Interface mutations in a minibinder against the cyanophage Pam3 baseplate plug protein gp18

The target was the cyanophage baseplate Pam3 plug gp18 domain-containing protein, or possibly one domain of it: MKTISLENRKSQSVIASLDGQNCTIRLNQMQSGLYMDLTVDGNPIIQGVPCLYANRIVRYSYLGFKGELFFLDNEGHSDPSYEGLTDRFPLYYITEAELVQ

The starting design was a minibinder of 80 residues: GLSLAERVRRAARRRAERRAERFPGWRPFVALGPRVDSSNLDDPDAPVLVFLFLSDARGNLRAYTYPFPSLREALAYLAQ

Computed backbone of the complex, before any changes:
Amino acid sequence: MKTISLENRKSQSVIASLDGQNCTIRLNQMQSGLYMDLTVDGNPIIQGVPCLYANRIVRYSYLGFKGELFFLDNEGHSDPSYEGLTDRFPLYYITEAELVQ
Amino acid sequence: GLSLAERVRRAARRRAERRAERFPGWRPFVALGPRVDSSNLDDPDAPVLVFLFLSDARGNLRAYTYPFPSLREALAYLAQ
Repeated sequence: MKTISLENRKSQSVIASLDGQNCTIRLNQMQSGLYMDLTVDGNPIIQGVPCLYANRIVRYSYLGFKGELFFLDNEGHSDPSYEGLTDRFPLYYITEAELVQ
Repeated sequence: GLSLAERVRRAARRRAERRAERFPGWRPFVALGPRVDSSNLDDPDAPVLVFLFLSDARGNLRAYTYPFPSLREALAYLAQ
């Protein structure tokens, strides 16, 4: 399992190589919450999905993403917000192999 | 034979399974995470994070995170 490095910004895109997948993760802070777009090898997998505390963002392997993304809160049980993305609200990637153990 | 990381995973899995018994419909899984990269999982003296997860059908997670200064200390604690 690995942490995806983020910045404390309302809007950002991160490129990550995740288990051989070339991913673009876009995060946008809206008034109602933090939202993710995920592109894998040039294909959009999810668009406008809310990022919640301890909740699987992708969930379904049939979408074409191997593994899973989720946020935790190092200080409690809050949904992530842009102000804490460097430290309080880690974004984790877990491989498909680790999930199906 | 099993690597030290594999022994730690199995011990963590058994603890996650015991926790899952209290939460019907929640499936256990575990992970090891070095702070930097996965290459540290082959070093028995490197710091390691051990994660115990429970997941339900809706994608909710319960996460239990245990920092250890080494894989050896993780195994000693988790194998009890």

The site on the target combined a hydrophobic surface (Met1, Phe70, Leu72, Tyr92, Ile94 and Leu99) with a more polar loop (Ala54, Asn55, Arg56 and Arg59) and Gln101. The binder covered the hydrophobic surface with side chains from three strands, the third of which also paired with the loop through backbone hydrogen bonds. All structures and binding outcomes described here were computational predictions, not measurements. Each variant was made from, and compared with, the best design at that point, called the current lead.

The first variant, R19E/R58E/A63V, was a predicted improvement on the starting design. Binder position 19, in the first helix, had no lasting contact with the target as either residue. Binder Glu58 kept the backbone hydrogen bond to target Arg59, and Val63, like the alanine before it, lay against target Leu72. An acid may suit the neighbourhood of an arginine, and valine offers a leucine more nonpolar surface, but these contributions could not be separated. All three mutations were carried forward.

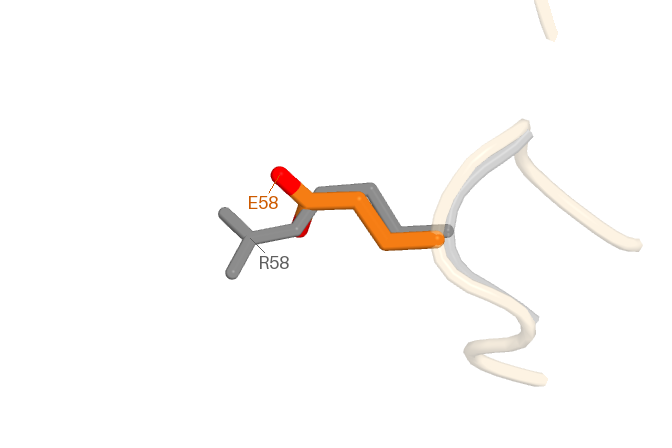
R58E is shown with the old side chain gray and the new one orange; target residues, blue in the close-ups, are too distant to appear here. Here and below, any dashes link polar atoms that lie close in one sampled model; some don't hold up in repeat predictions, and the text doesn't count them.

With V30K/G59W/L61Q in place, predicted binding fell sharply, and no reliable complex was obtained. In the current lead, Val30 only grazed the target, whereas Gly59 and Leu61 paired with the backbone of target Arg56 and Ala54, respectively. The leucine also nestled among target Ala54, Arg56 and Phe70. A polar glutamine may have suited that niche poorly, and tryptophan may have crowded the loop.

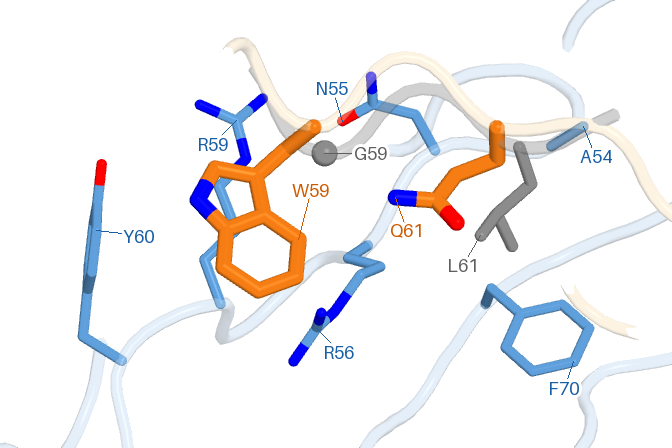
L61Q and G59W are laid onto the earlier pose, near target Ala54, Arg56, Arg59 and Phe70.

With R13L/F51M/G59L, the binder was expected to bind less tightly. Its Leu13 still touched target Gln101 but lacked the arginine's hydrogen bond, while Met51 reached target Tyr92 as well as Met1. Binder Leu59 kept the backbone pairing and added contacts with target Asn55, Arg56 and Arg59. However, binder Phe53 lost target Met1, and Glu58 lost its bond to target Arg59. The additions apparently did not compensate.

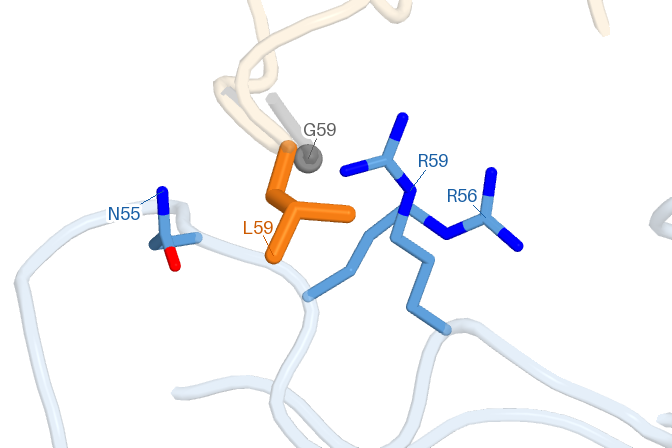
G59L is shown with target Asn55, Arg56 and Arg59.

When introduced into the current lead, L32Q/N60D/L61K severely impaired predicted binding, leaving the binder's placement uncertain. Binder Leu32 had formed a backbone hydrogen bond with target Met1, and Asn60 had bonded to target Asn55. Lysine at binder position 61 would bring a charge close to target Phe70 and the like-charged Arg56, a plausible though unisolated cause.

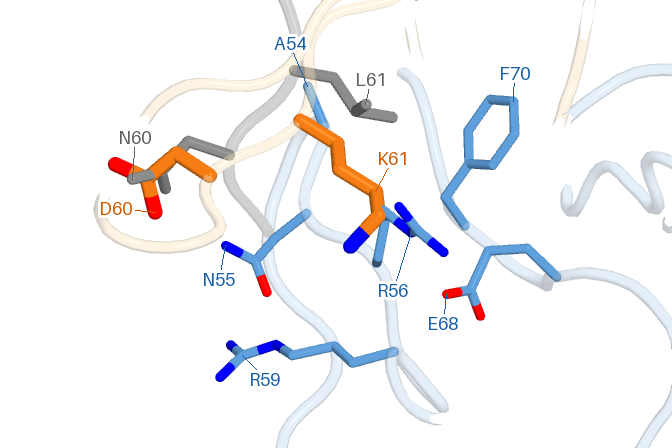
L61K and N60D are laid onto the earlier pose, near target Asn55, Arg56 and Phe70.

The F51I/G59Q/N60D variant was a large predicted regression. Binder Ile51 still met target Met1, Gln59 exchanged the backbone pairing with target Arg56 for another hydrogen bond to it, and Asp60 left target Asn55 for a salt bridge with Arg59. Despite gains elsewhere, binder Leu61 lost both its bond to target Ala54 and its contact with Phe70, and binder Phe53 lost target Met1. The seating of the third strand seemed to matter more than a new charge pair.

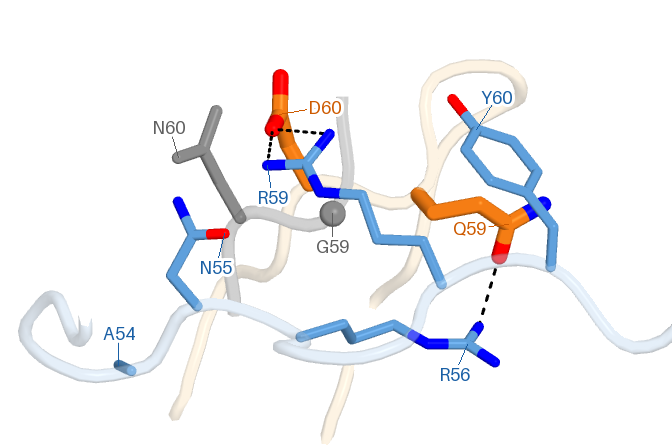
G59Q and N60D are shown with target Ala54, Asn55, Arg56 and Arg59.

With F29I/N60S/L61F in place, computed binding dropped steeply. Binder Ile29 kept target Leu99 but exchanged Ile94 for Gln101, and Ser60 made no bond to target Asn55. Binder Phe61 reached target Leu99, yet both backbone pairings with the target loop disappeared. New hydrogen bonds from binder Arg27 and a contact between Phe53 and target Ile94 suggested a shifted, less favorable fit.

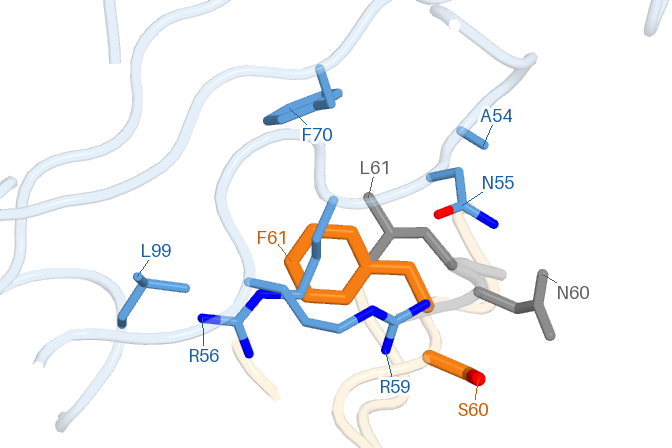
L61F and N60S are shown with target Ala54, Asn55, Phe70 and Leu99.

With R13S/F51M/N60S, the binder was expected to bind about as tightly, and the current lead was retained. The serines gave up hydrogen bonds to target Gln101 and Asn55, binder Met51 added target Tyr92, and binder Phe53 lost target Met1. Neither hydrogen bond therefore seemed essential, although the methionine might have masked a cost. By comparison, G59L became the likelier liability in R13L/F51M/G59L.

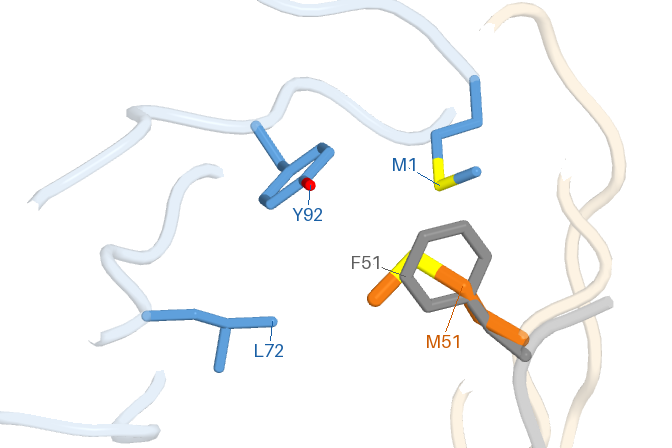
F51M is shown with target Met1, Leu72 and Tyr92.

When introduced into the current lead, V30T/G33L/S38G improved predicted binding. In the binder's first strand, Val30 had only brushed target Glu98 and Gln101, whereas threonine, similar in shape but bearing a hydroxyl, hydrogen-bonded to Gln101. Binder Leu33 lay against target Met1 and Lys2, where glycine had scarcely reached Met1. Loop position 38 of the binder made no stable contact before or after, so the two strand mutations were the more probable contributors. This variant became the current lead.

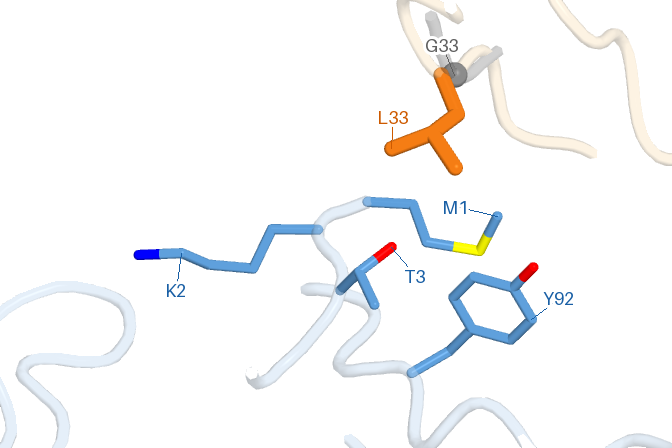
G33L is shown with target Met1, Lys2, Thr3 and Tyr92.

The N40D/L75E/Y77F variant brought essentially no predicted change and was not carried forward. Binder position 40 lay in a loop and positions 75 and 77 in the second helix. None engaged the target steadily in either form, which probably explained why two added negative charges mattered so little.

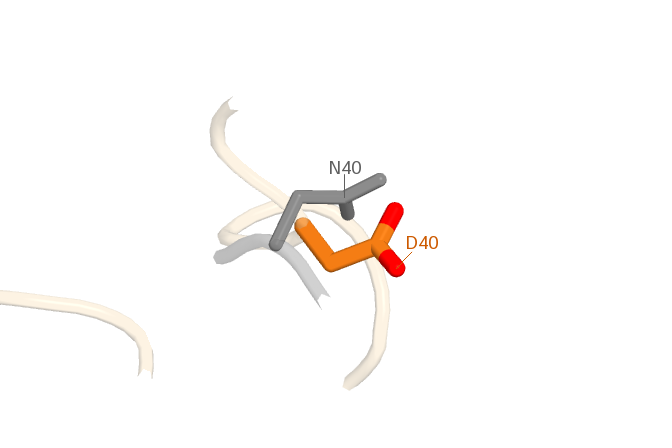
N40D is shown with no target residue near enough to be drawn.

With F29L/F53W/G59R in place, modelled binding fell greatly, and no dependable arrangement emerged. Binder Phe29 had covered target Ile94 and Leu99, while Phe53 had bridged target Met1 and Phe70. Shrinking one side chain and enlarging the other may have spoiled this fit, and the new arginine would have faced the positive charges of target Arg56 and Arg59.

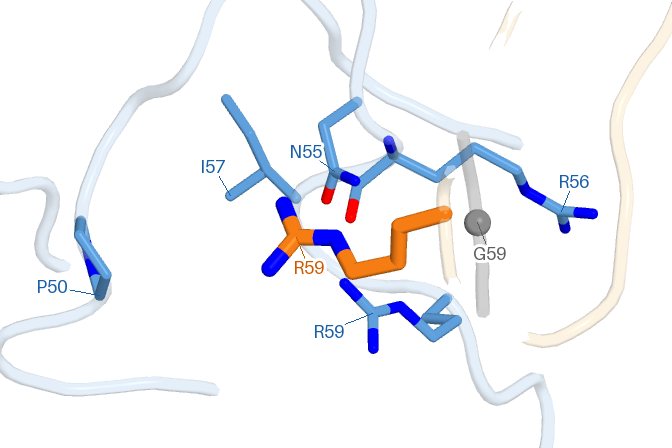
G59R is laid onto the earlier pose, near target Asn55, Arg56 and Arg59.

With S55G/G59N/V63L, the binder was expected to bind far less tightly, and its position could not be assigned with confidence. Its Ser55 had made only glancing contact with target Arg56, but glycine there could have loosened the second strand. Asparagine might have disturbed the backbone pairing with that same arginine, and leucine might have fitted target Leu72 less well than valine.

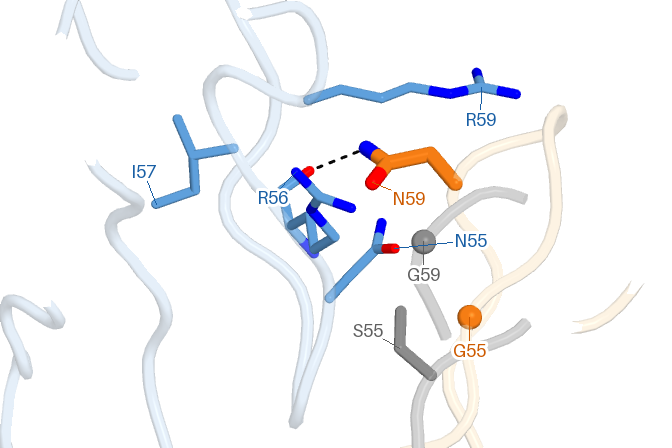
G59N and S55G are shown with target Asn55, Arg56, Ile57 and Arg59.

When introduced into the current lead, G59E/N60M/L61F impaired computed binding. Binder Glu59 touched target Arg59, Met60 rested on target Asn55 without a hydrogen bond, and Phe61 traded packing against target Ala54 for Leu99. Binder Leu33 also lost target Lys2. Both backbone pairings with the loop survived, which may explain why the decline was milder than with F29I/N60S/L61F.

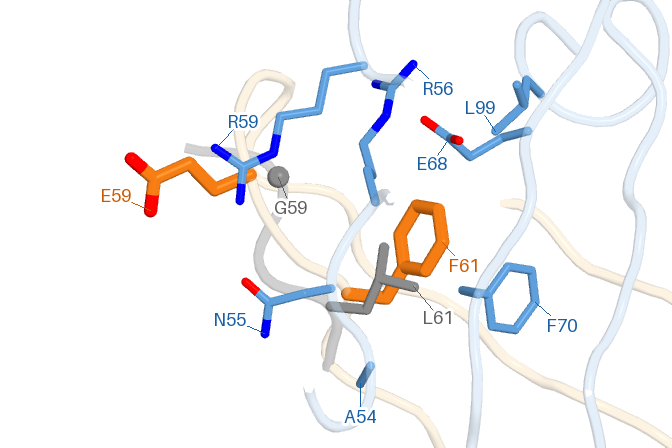
L61F and G59E are shown with target Ala54, Arg56, Arg59, Phe70 and Leu99.

The A31M/F53W/N60F variant was a major predicted regression and gave no trustworthy complex. Binder Ala31 and Phe53 had both touched target Met1, so enlarging them together may have overfilled the space around it. Phenylalanine at binder position 60 also removed the amide suited to bonding with target Asn55.

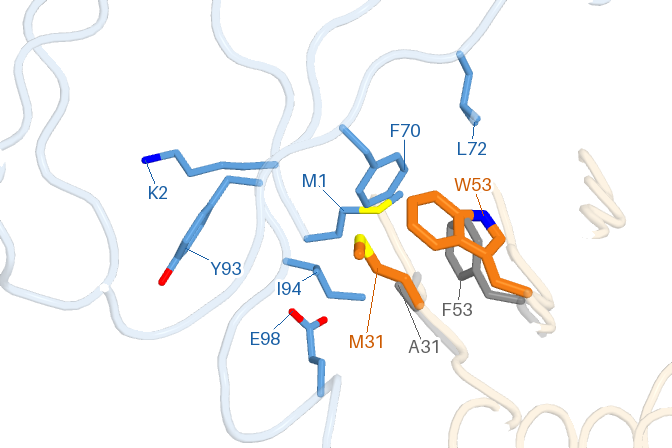
F53W and A31M are laid onto the earlier pose, near target Met1, Phe70, Leu72 and Ile94.

With A31G/F53Y/L61Y in place, predicted binding declined sharply, and the binding mode was unresolved. Glycine removed the methyl group that had met target Met1. Binder Phe53 and Leu61 had shared target Phe70, and two tyrosines would add bulk and hydroxyl groups to this largely nonpolar region, perhaps without hydrogen-bonding partners.

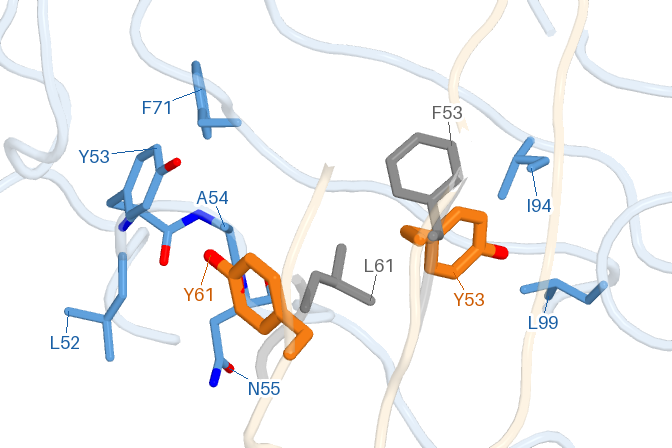
L61Y and F53Y are laid onto the earlier pose, near target Ala54, Asn55, Ile94 and Leu99.

With F51L/S55L/N60Q, the binder was expected to bind much less tightly, with no reliable geometry to inspect. In the current lead, Phe51 spanned target Met1 and Tyr92, Ser55 skimmed target Arg56, and Asn60 bonded to target Asn55. A branched leucine may have replaced the ring less well than flexible methionine had, but the old contacts did not explain the size of the loss.

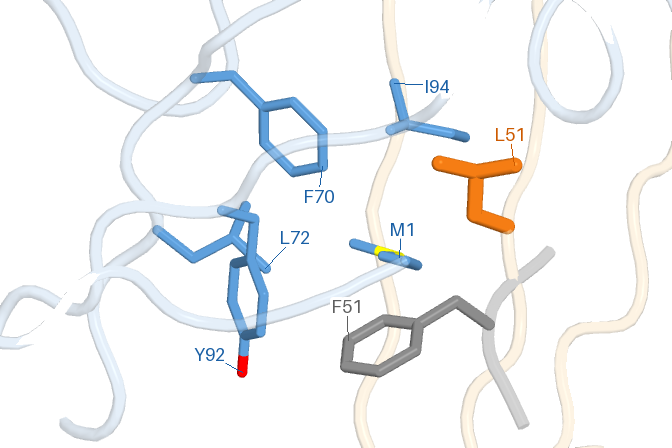
F51L is shown with target Met1, Phe70, Leu72 and Tyr92.

When introduced into the current lead, F29I/L32P/N60L greatly impaired modelled binding, and the complex was poorly defined. Binder Leu32 by then only brushed target Met1, but proline lacks an amide hydrogen and could have distorted the first strand. The binder also lost its ring over target Ile94 and Leu99 and its polar partner for target Asn55.

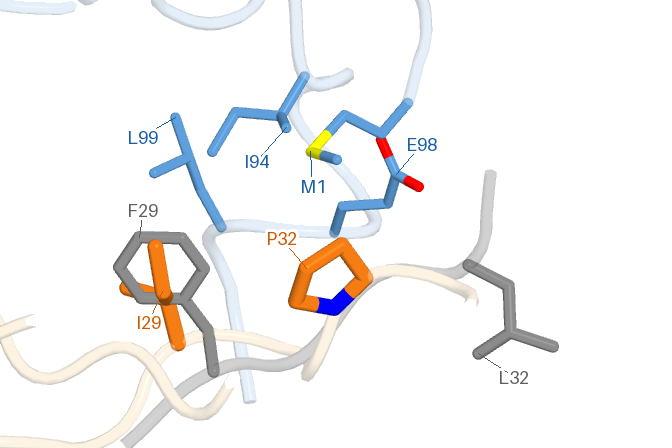
F29I and L32P are shown with target Met1, Ile94, Glu98 and Leu99.

The F29Y/N60S/L61V variant was a large predicted step down, with no credible placement on the target. Serine at binder position 60 had been tolerated in one earlier combination, which pointed toward the other mutations. Tyrosine would put a hydroxyl near target Ile94 and Leu99, while valine may have been too short to reach target Phe70.

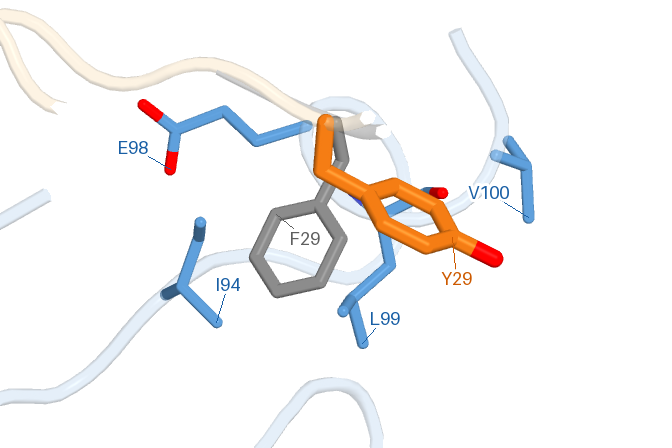
F29Y is laid onto the earlier pose, near target Ile94, Glu98, Leu99 and Val100.

With R13S/F53Y/L61W in place, computed binding fell steeply, and the binder's orientation was uncertain. R13S removed the side chain that had bonded to target Gln101, but had previously appeared in a neutral variant. Crowding around target Phe70 by the two larger aromatic residues was therefore the likelier explanation.

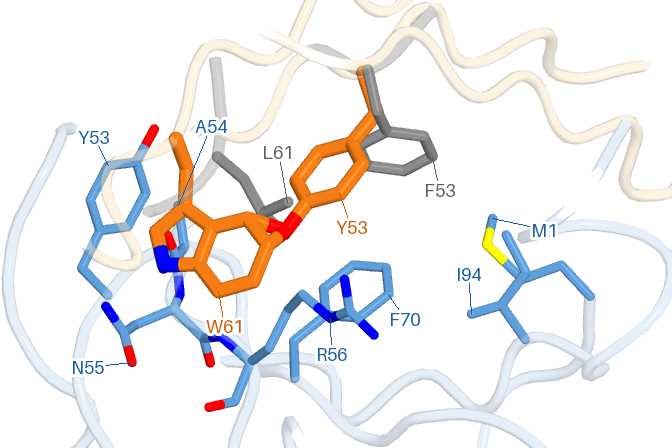
L61W and F53Y are laid onto the earlier pose, near target Met1, Ala54, Arg56 and Phe70.

With F29M/L32A/N60T, the binder was expected to bind far more weakly, and no well-defined complex resulted. Methionine may have covered target Ile94 and Leu99 less effectively than a flat ring, alanine may have weakened the first strand beside target Met1, and threonine may have missed target Asn55. Their separate effects remained unknown.

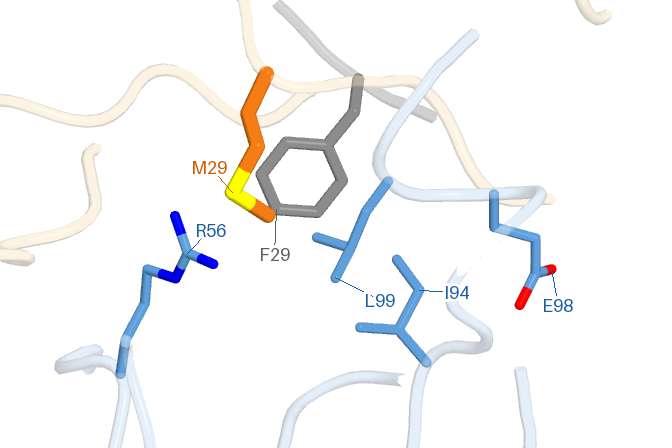
F29M is shown with target Arg56, Ile94, Glu98 and Leu99.

The best design overall combined R19E/R58E/A63V with V30T/G33L/S38G. Its interface was modelled with confidence, and its predicted binding was far better than that of the starting design.

Its sequence was: GLSLAERVRRAARRRAEREAERFPGWRPFTALLPRVDGSNLDDPDAPVLVFLFLSDAEGNLRVYTYPFPSLREALAYLAQ

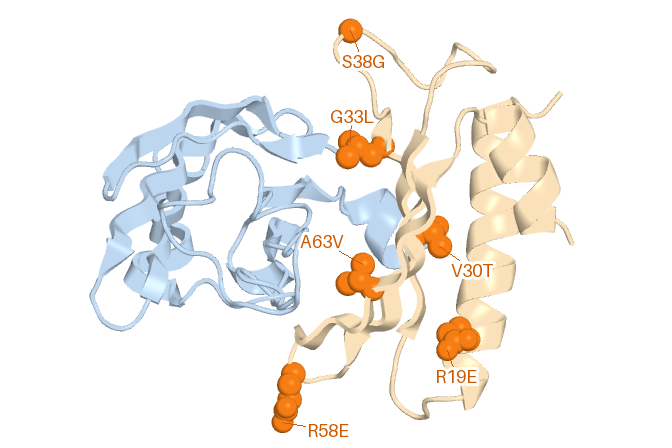
The whole final complex is shown with the target pale blue, the binder pale orange and the side chains that differ from the start as orange spheres.

Taken together, the predictions favored a binder whose third strand paired with the backbone of target Ala54 and Arg56, with glycine at binder position 59 and a leucine at 61 reaching target Phe70. On the hydrophobic surface, they favored binder Phe29 against target Ile94 and Leu99, Phe53 against target Met1 and Phe70, a small Ala31 beside target Met1, and phenylalanine, or possibly methionine, at position 51 against target Met1 and Tyr92. Gains accompanied changes around this core: binder Thr30 bonding to target Gln101, Leu33 covering target Met1 and Lys2, an acidic Glu58 near target Arg59, and Val63 on target Leu72. The hydrogen bonds from binder Arg13 and Asn60 appeared less critical.

The predictions disfavored every variant that gave binder position 59 a side chain, replaced Leu61 or Phe29, or enlarged Phe53, even when new contacts appeared. Because mutations were always made in threes, these preferences were inferred from recurring patterns, and none was established for a single residue alone.